The target is a Ras association domain-containing protein from Obtectomera.

Target sequence: MIVRVWCESGAGWAPTHVPVTPHTSCRDVLDCCREPGDEPCLLFSVHPTHGVHVLRDTELPLEVASALGPEVQFVLKYIDGEYK

Starting binder: SRQEKIDKIKMLAKLIKLSTKMIKRIIRKNRPLTKRAIEEIESQLRMMAEYTRQIEELIRELQ

Predicted complex (target, then binder):
């Protein structure tokens, strides 16, 4: 299965496609997308009517996608110790 | 189109790269490897085999 994660880069937003199983956690996805030794980041679900939620490490992205349906977007955002 | 096939090959190659990263992570966090971790690695390998098969088919179509 594939989960699409929008990742912020210096040039804007780019999709990363992560190969997952029903047992893959949000922490696994987050660590797969980020660079080693990088700043802390958070994984979000974004839905037009359900809003924006920070996904906990133990949540399962395939369960989140099933519950929210096809309009959900997954977004990775770096917290970064630096201001903007 | 020819460019759409090339773009799909690039996406499949990226998926293989990320499957490899996932396998490395599974090994790193499961010391020793549990039965569940081995099953997760095998699932990633099956996905990589399918991606490889699709690349081979696209290459044949470009020839």
């Amino acid at each position: 299965m594939i989960v699409r994660v929008w990742c912020e880069s210096g040039a804007g937003w780019a999709p990363t496609h992560v190969p997952v199983t029903p047992h893959t956690s949000c922490r696994d996805v987050l660590d797969c997308c980020r660079e080693p030794g990088d700043e802390p980041c958070l994984l979000f679900s974004v839905h037009p009517t359900h809003g924006v939620h920070v996904l906990r490490d133990t949540e399962l992205p395939l369960e989140v996608a099933s519950a929210l349906g096809p309009e959900v977007q997954f977004v990775l955002k770096y917290i970064d110790g630096e201001y903007k | 189109s020819r460019q759409e096939k090339i773009d799909k090959i690039k996406m499949l190659a990226k998926l293989i790269k990320l499957s490899t990263k996932m396998i490395k992570r599974i090994i790193r966090k499961n010391r020793p490897l549990t039965k569940r971790a081995i099953e997760e690695i095998e699932s990633q390998l099956r996905m990589m085999a399918e991606y490889t098969r699709q690349i081979e088919e696209l290459i044949r179509e470009l020839q």

Every structure and every change in binding here is a computed prediction, not a measurement.

The first mutant changes Glu40 to Pro in the binder's second helix. The starting design has no reliable placement on the target, so Glu40 has no contacts to describe. The mutant ranks lower. Its placement is also uncertain, though proline's tendency to break helices is a plausible cause.

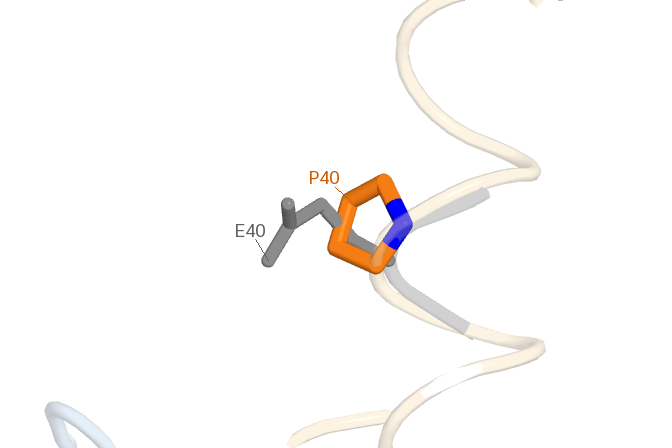
Glu40 to Pro, with the old binder laid onto the new pose: the old side chain is gray and the new one orange, while target residues, blue in close-ups, are too distant to appear. Here and below, any dashes link polar atoms that lie close in one sampled model; the description keeps to bonds found in a majority of the models.

Further along that helix, the next edit is Tyr51 to Phe, again with no established contacts beforehand. This mutant is superior by the score and becomes the incumbent. The binder now has a defined pose, with Phe51 against the target's Ile2 and Pro19. That nonpolar patch probably suits a ring without a hydroxyl.

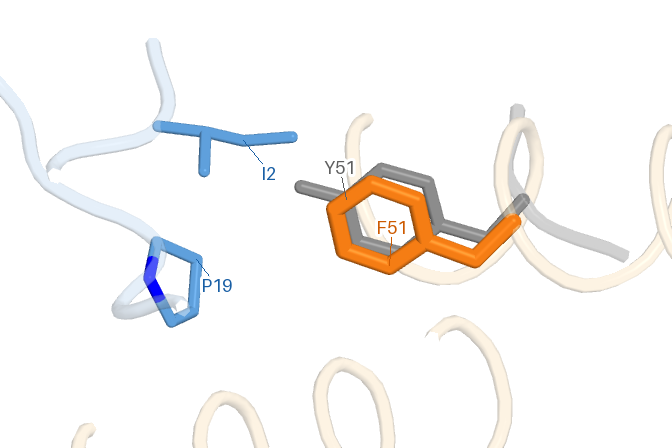
Tyr51 to Phe, beside the target's Ile2 and Pro19.

Arg25 to Tyr comes paired with Glu40 to Gln. Arg25, in the first helix, forms salt bridges with the target's Asp28 and Asp31, near its like-charged Arg27. Glu40 hydrogen-bonds to target Thr21 and touches His23. The pair ranks far lower, and the pose becomes uncertain. Lost salt bridges may contribute, but either edit could be responsible.

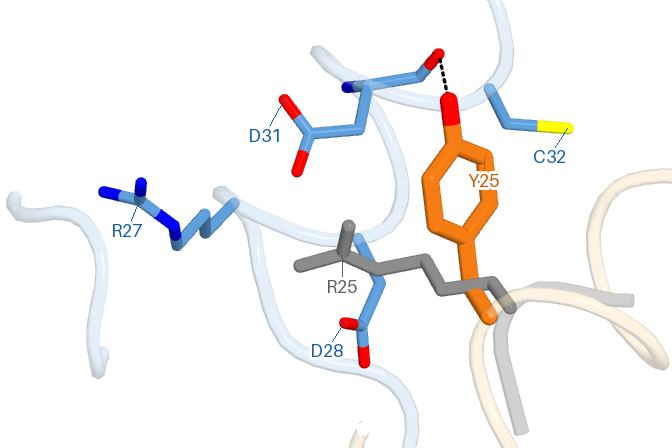
Arg25 to Tyr, with the target's Arg27, Asp28, Asp31 and Cys32.

Two first-helix edits follow, Lys21 to Tyr and Lys29 to Arg. Lys21 hydrogen-bonds to the backbone of target Cys32, while Lys29 pairs with target Asp28. By the score, the result is far inferior. The binder cannot be placed reliably, so retaining a positive charge at position 29 seems insufficient in this combination.

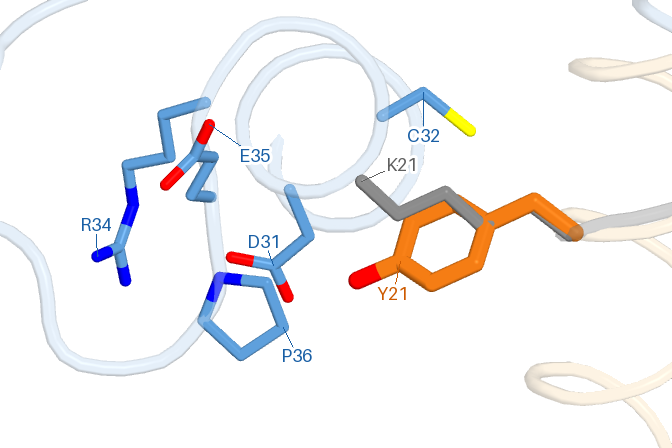
Lys21 to Tyr, near the target's Asp31, Cys32, Arg34 and Glu35.

Arg25 to Glu and Glu40 to Arg reverse the charges facing the target's Asp28 and Asp31, and its Thr21 and His23, respectively. This mutant falls far below the incumbent and has no dependable pose. Glu25 would likely repel the aspartates, although its effect is not isolated.

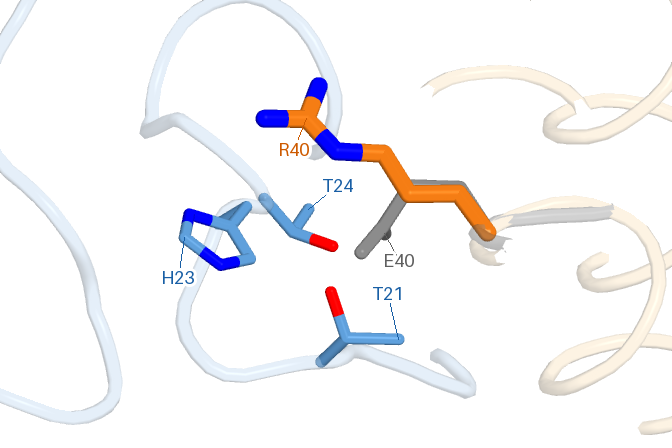
Glu40 to Arg, with the mutant laid onto the earlier design's pose by the target's Thr21, His23 and Thr24.

A single edit, Lys29 to His, replaces a salt-bridge partner of target Asp28. The mutant ranks much lower, with no clear docking position. Histidine is shorter and mostly neutral, so it probably cannot maintain the pairing.

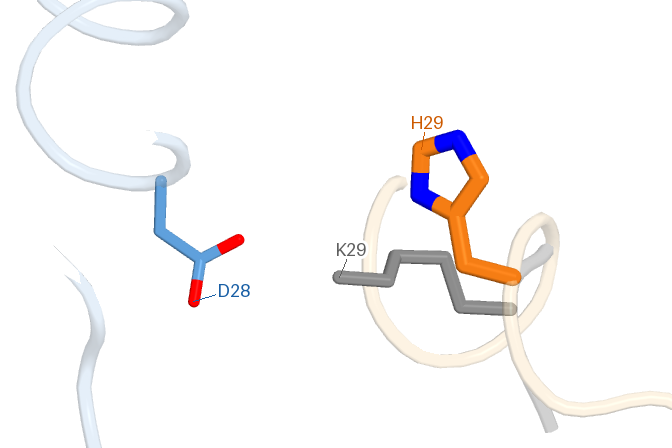
Lys29 to His, with the target's Asp28.

Glu40 to Arg now appears alone, at the contact with target Thr21 and His23. It is far inferior by the score, and the pose is again unresolved. A long, positive side chain apparently fits this polar loop poorly.

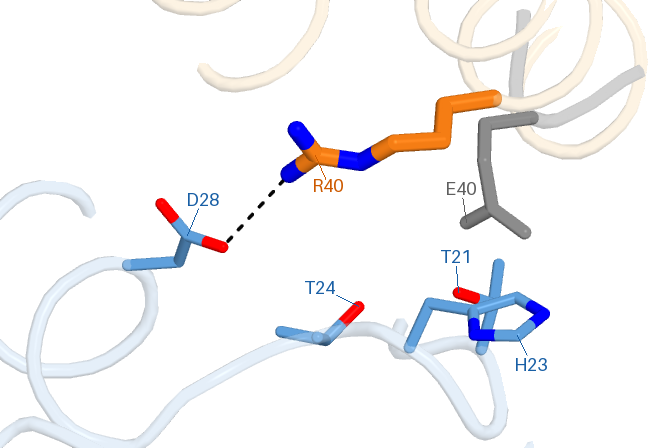
Glu40 to Arg, near the target's Thr21, His23, Thr24 and Asp28.

The next mutant combines Leu15 to Met and Met22 to Phe in the first helix. Leu15 rests on the target's Ile2 and His17, and Met22 on its Thr24, Asp28 and Cys32. It ranks far higher, and both edits carry forward. Met15 keeps the same partners, while Phe22 adds target Val18, Pro19 and Val29. Binder Lys17 also gains a salt bridge to target Glu35, and binder Leu18 reaches target Cys33. The ring plausibly fills a hydrophobic hollow, though the credit cannot be divided between the edits.

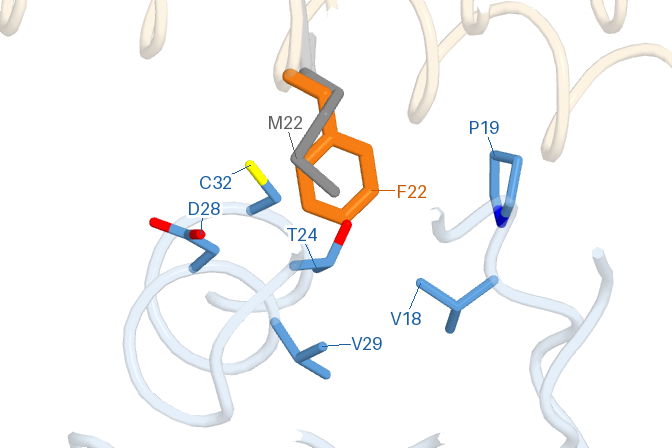
Met22 to Phe, among the target's Val18, Pro19, Thr24, Asp28, Val29 and Cys32.

Glu40 to Asp shortens the acid that hydrogen-bonds to target Thr21 and leans on His23. The score puts this mutant higher, making it the incumbent. Asp40 hydrogen-bonds to both residues, suggesting that the shorter reach matches this loop. Elsewhere, binder Arg36 loses its hydrogen bond to His23, while binder Lys29 and Met47 pick up the target's Asp28 and Met1, respectively.

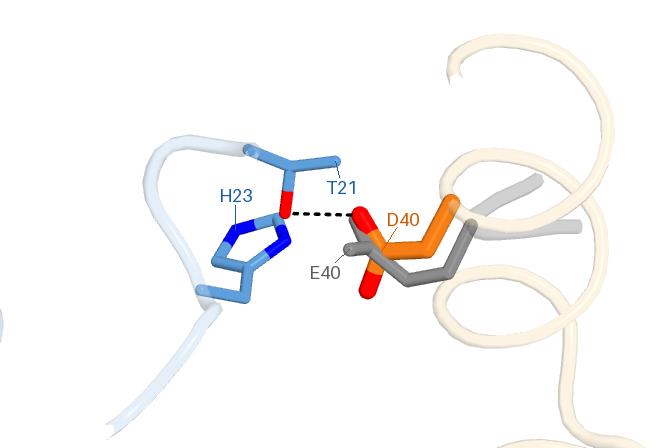
Glu40 to Asp, beside the target's Thr21 and His23.

Arg25 to Pro and Phe51 to Gly alter both helices, where Arg25 pairs with target Asp28 and Asp31 and Phe51 covers target Ile2 and Pro19. The combination ranks far lower. Neither new residue keeps a lasting contact, although binder Lys14 and Met15 gain some. Both replacements may also destabilize their helices.

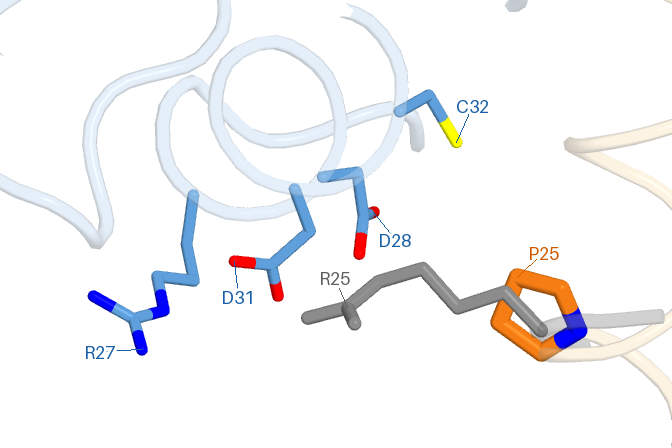
Arg25 to Pro, with the target's Arg27, Asp28, Asp31 and Cys32.

Ile59 to Leu changes a second-helix residue with no consistent target contact. The ranking is essentially unchanged, and the incumbent stays. Leu59 is also off the interface, where so conservative a swap probably matters little.

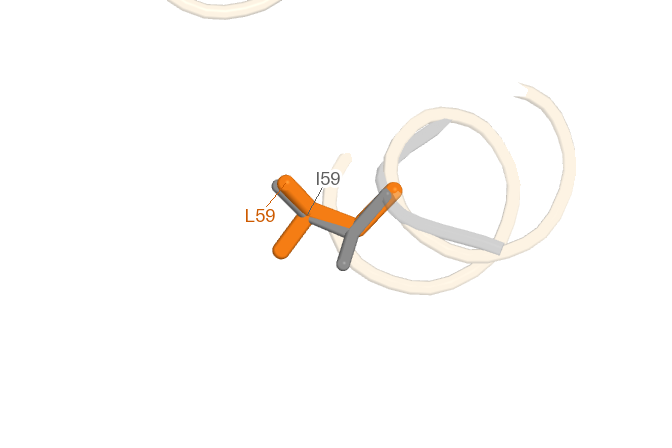
Ile59 to Leu, with no target residue near enough to draw.

Next come Ser19 to Asn and Arg36 to Tyr. Ser19, in the first helix, grazes target Pro19, and Arg36, in the second, lies against target His23. This mutant is inferior by the score. The new residues touch those same partners, but binder Met47 loses target Met1 and binder Phe51 loses Pro19. A small shift of the binder may cost more than the contacts gained along its first helix return.

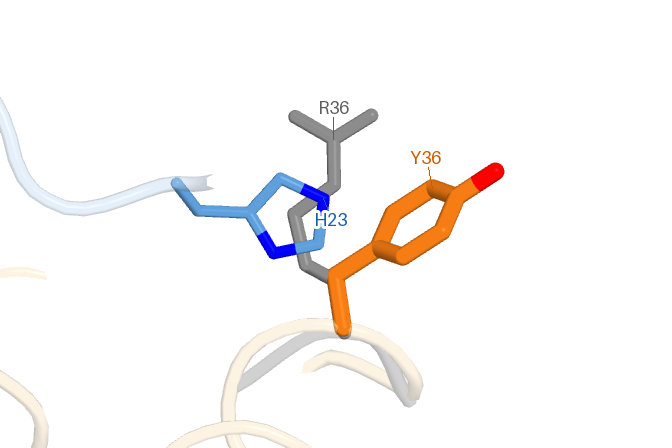
Arg36 to Tyr, beside the target's His23.

Leu18 to Ile and Arg25 to Ile both sit in the first helix. Leu18 nestles against the target's Val18, Pro19 and Cys33, while Arg25 bridges its Asp28 and Asp31. The mutant ranks below the incumbent. Ile18 retains only Pro19, and Ile25 merely brushes the aspartates. Poorer packing and lost charge pairing may both contribute.

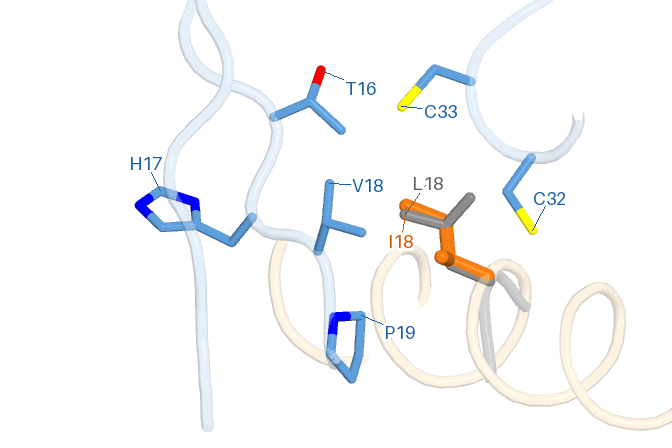
Leu18 to Ile, with target residues including Val18, Pro19 and Cys33.

Met47 to Glu changes a second-helix residue lying on target Met1 and Pro19. The result is inferior by the score. Glu47 hydrogen-bonds to the Met1 backbone but gives up the packing, apparently a poor trade on this nonpolar surface.

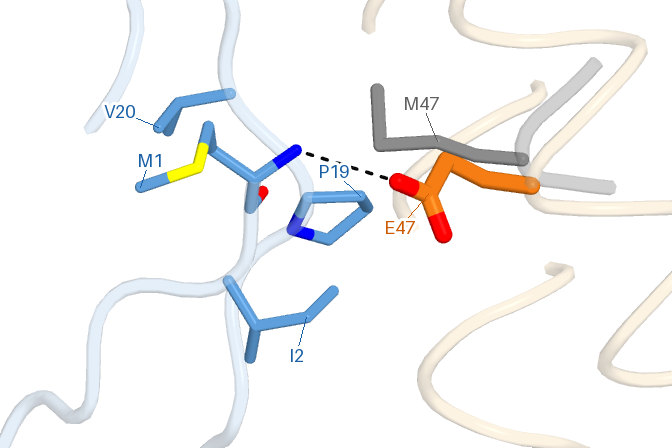
Met47 to Glu, near the target's Met1, Ile2, Pro19 and Val20.

Met15 to Arg is combined with Phe51 to Leu. Both original residues touch target Ile2, with Met15 also on its His17 and Phe51 on its Pro19. The mutant ranks much lower and lacks a trustworthy pose. Charge beside a hydrophobic patch, loss of the ring, or both could explain it.

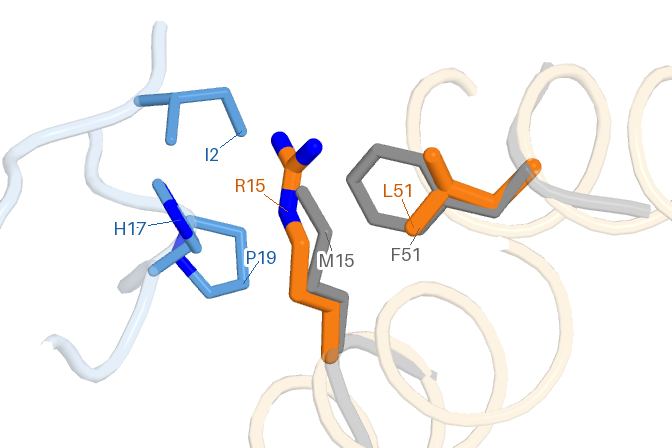
Met15 to Arg and Phe51 to Leu, with the mutant laid onto the earlier design's pose by the target's Ile2, His17 and Pro19.

Lys21 to Thr and Arg36 to His replace, respectively, a hydrogen-bond donor to the target's Cys32 backbone and a neighbor of its His23. By the score, this pair is far inferior. Both new residues still touch those partners, but the hydrogen bond disappears, perhaps because threonine is too short. Binder Leu18 and Phe22 also lose target Cys33 and Val29, and new contacts elsewhere do not appear to compensate.

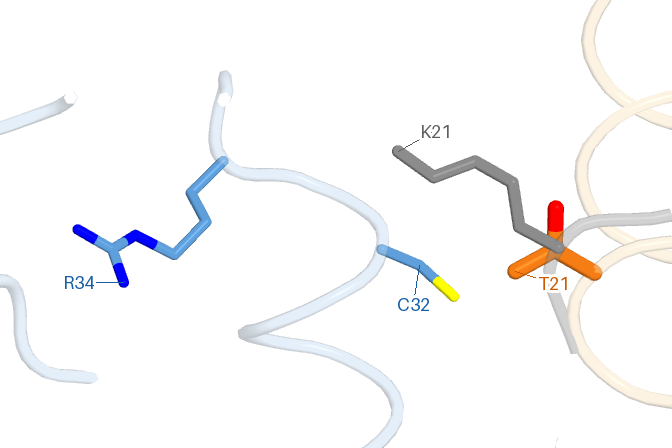
Lys21 to Thr, with the target's Cys32 and Arg34.

The best design overall carries Leu15 to Met, Met22 to Phe, Glu40 to Asp and Tyr51 to Phe. It ranks far above the start and has a confidently predicted interface.

Final binder: SRQEKIDKIKMLAKMIKLSTKFIKRIIRKNRPLTKRAIEDIESQLRMMAEFTRQIEELIRELQ

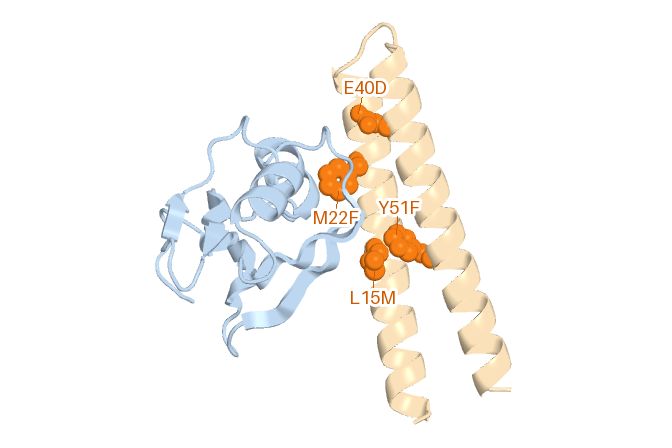
The final complex, with the target pale blue, the binder pale orange and side chains that differ from the start as orange spheres.

The predictions favor a hydrophobic center with polar edges. In the center, binder Leu18 and Phe22 cover the target's Val18 and Pro19, reaching its Cys33 and Val29, respectively. Binder Met15, Met47 and Phe51 extend the packing across target Met1, Ile2, His17 and Pro19, with Phe preferred over Tyr at position 51.

At the edges, they favor long, positive binder side chains: Arg25 and Lys29 for the target's Asp28 and Asp31 patch, and probably Lys21 for its Cys32 backbone. Binder position 40 does best with a short acid facing target Thr21 and His23. The evidence is clearest at positions 29, 40, 47 and 51, where edits appear alone. The predictions argue against reversing the edge charges, removing the salt bridges, putting charge on the nonpolar patch, or placing proline or glycine within the helices.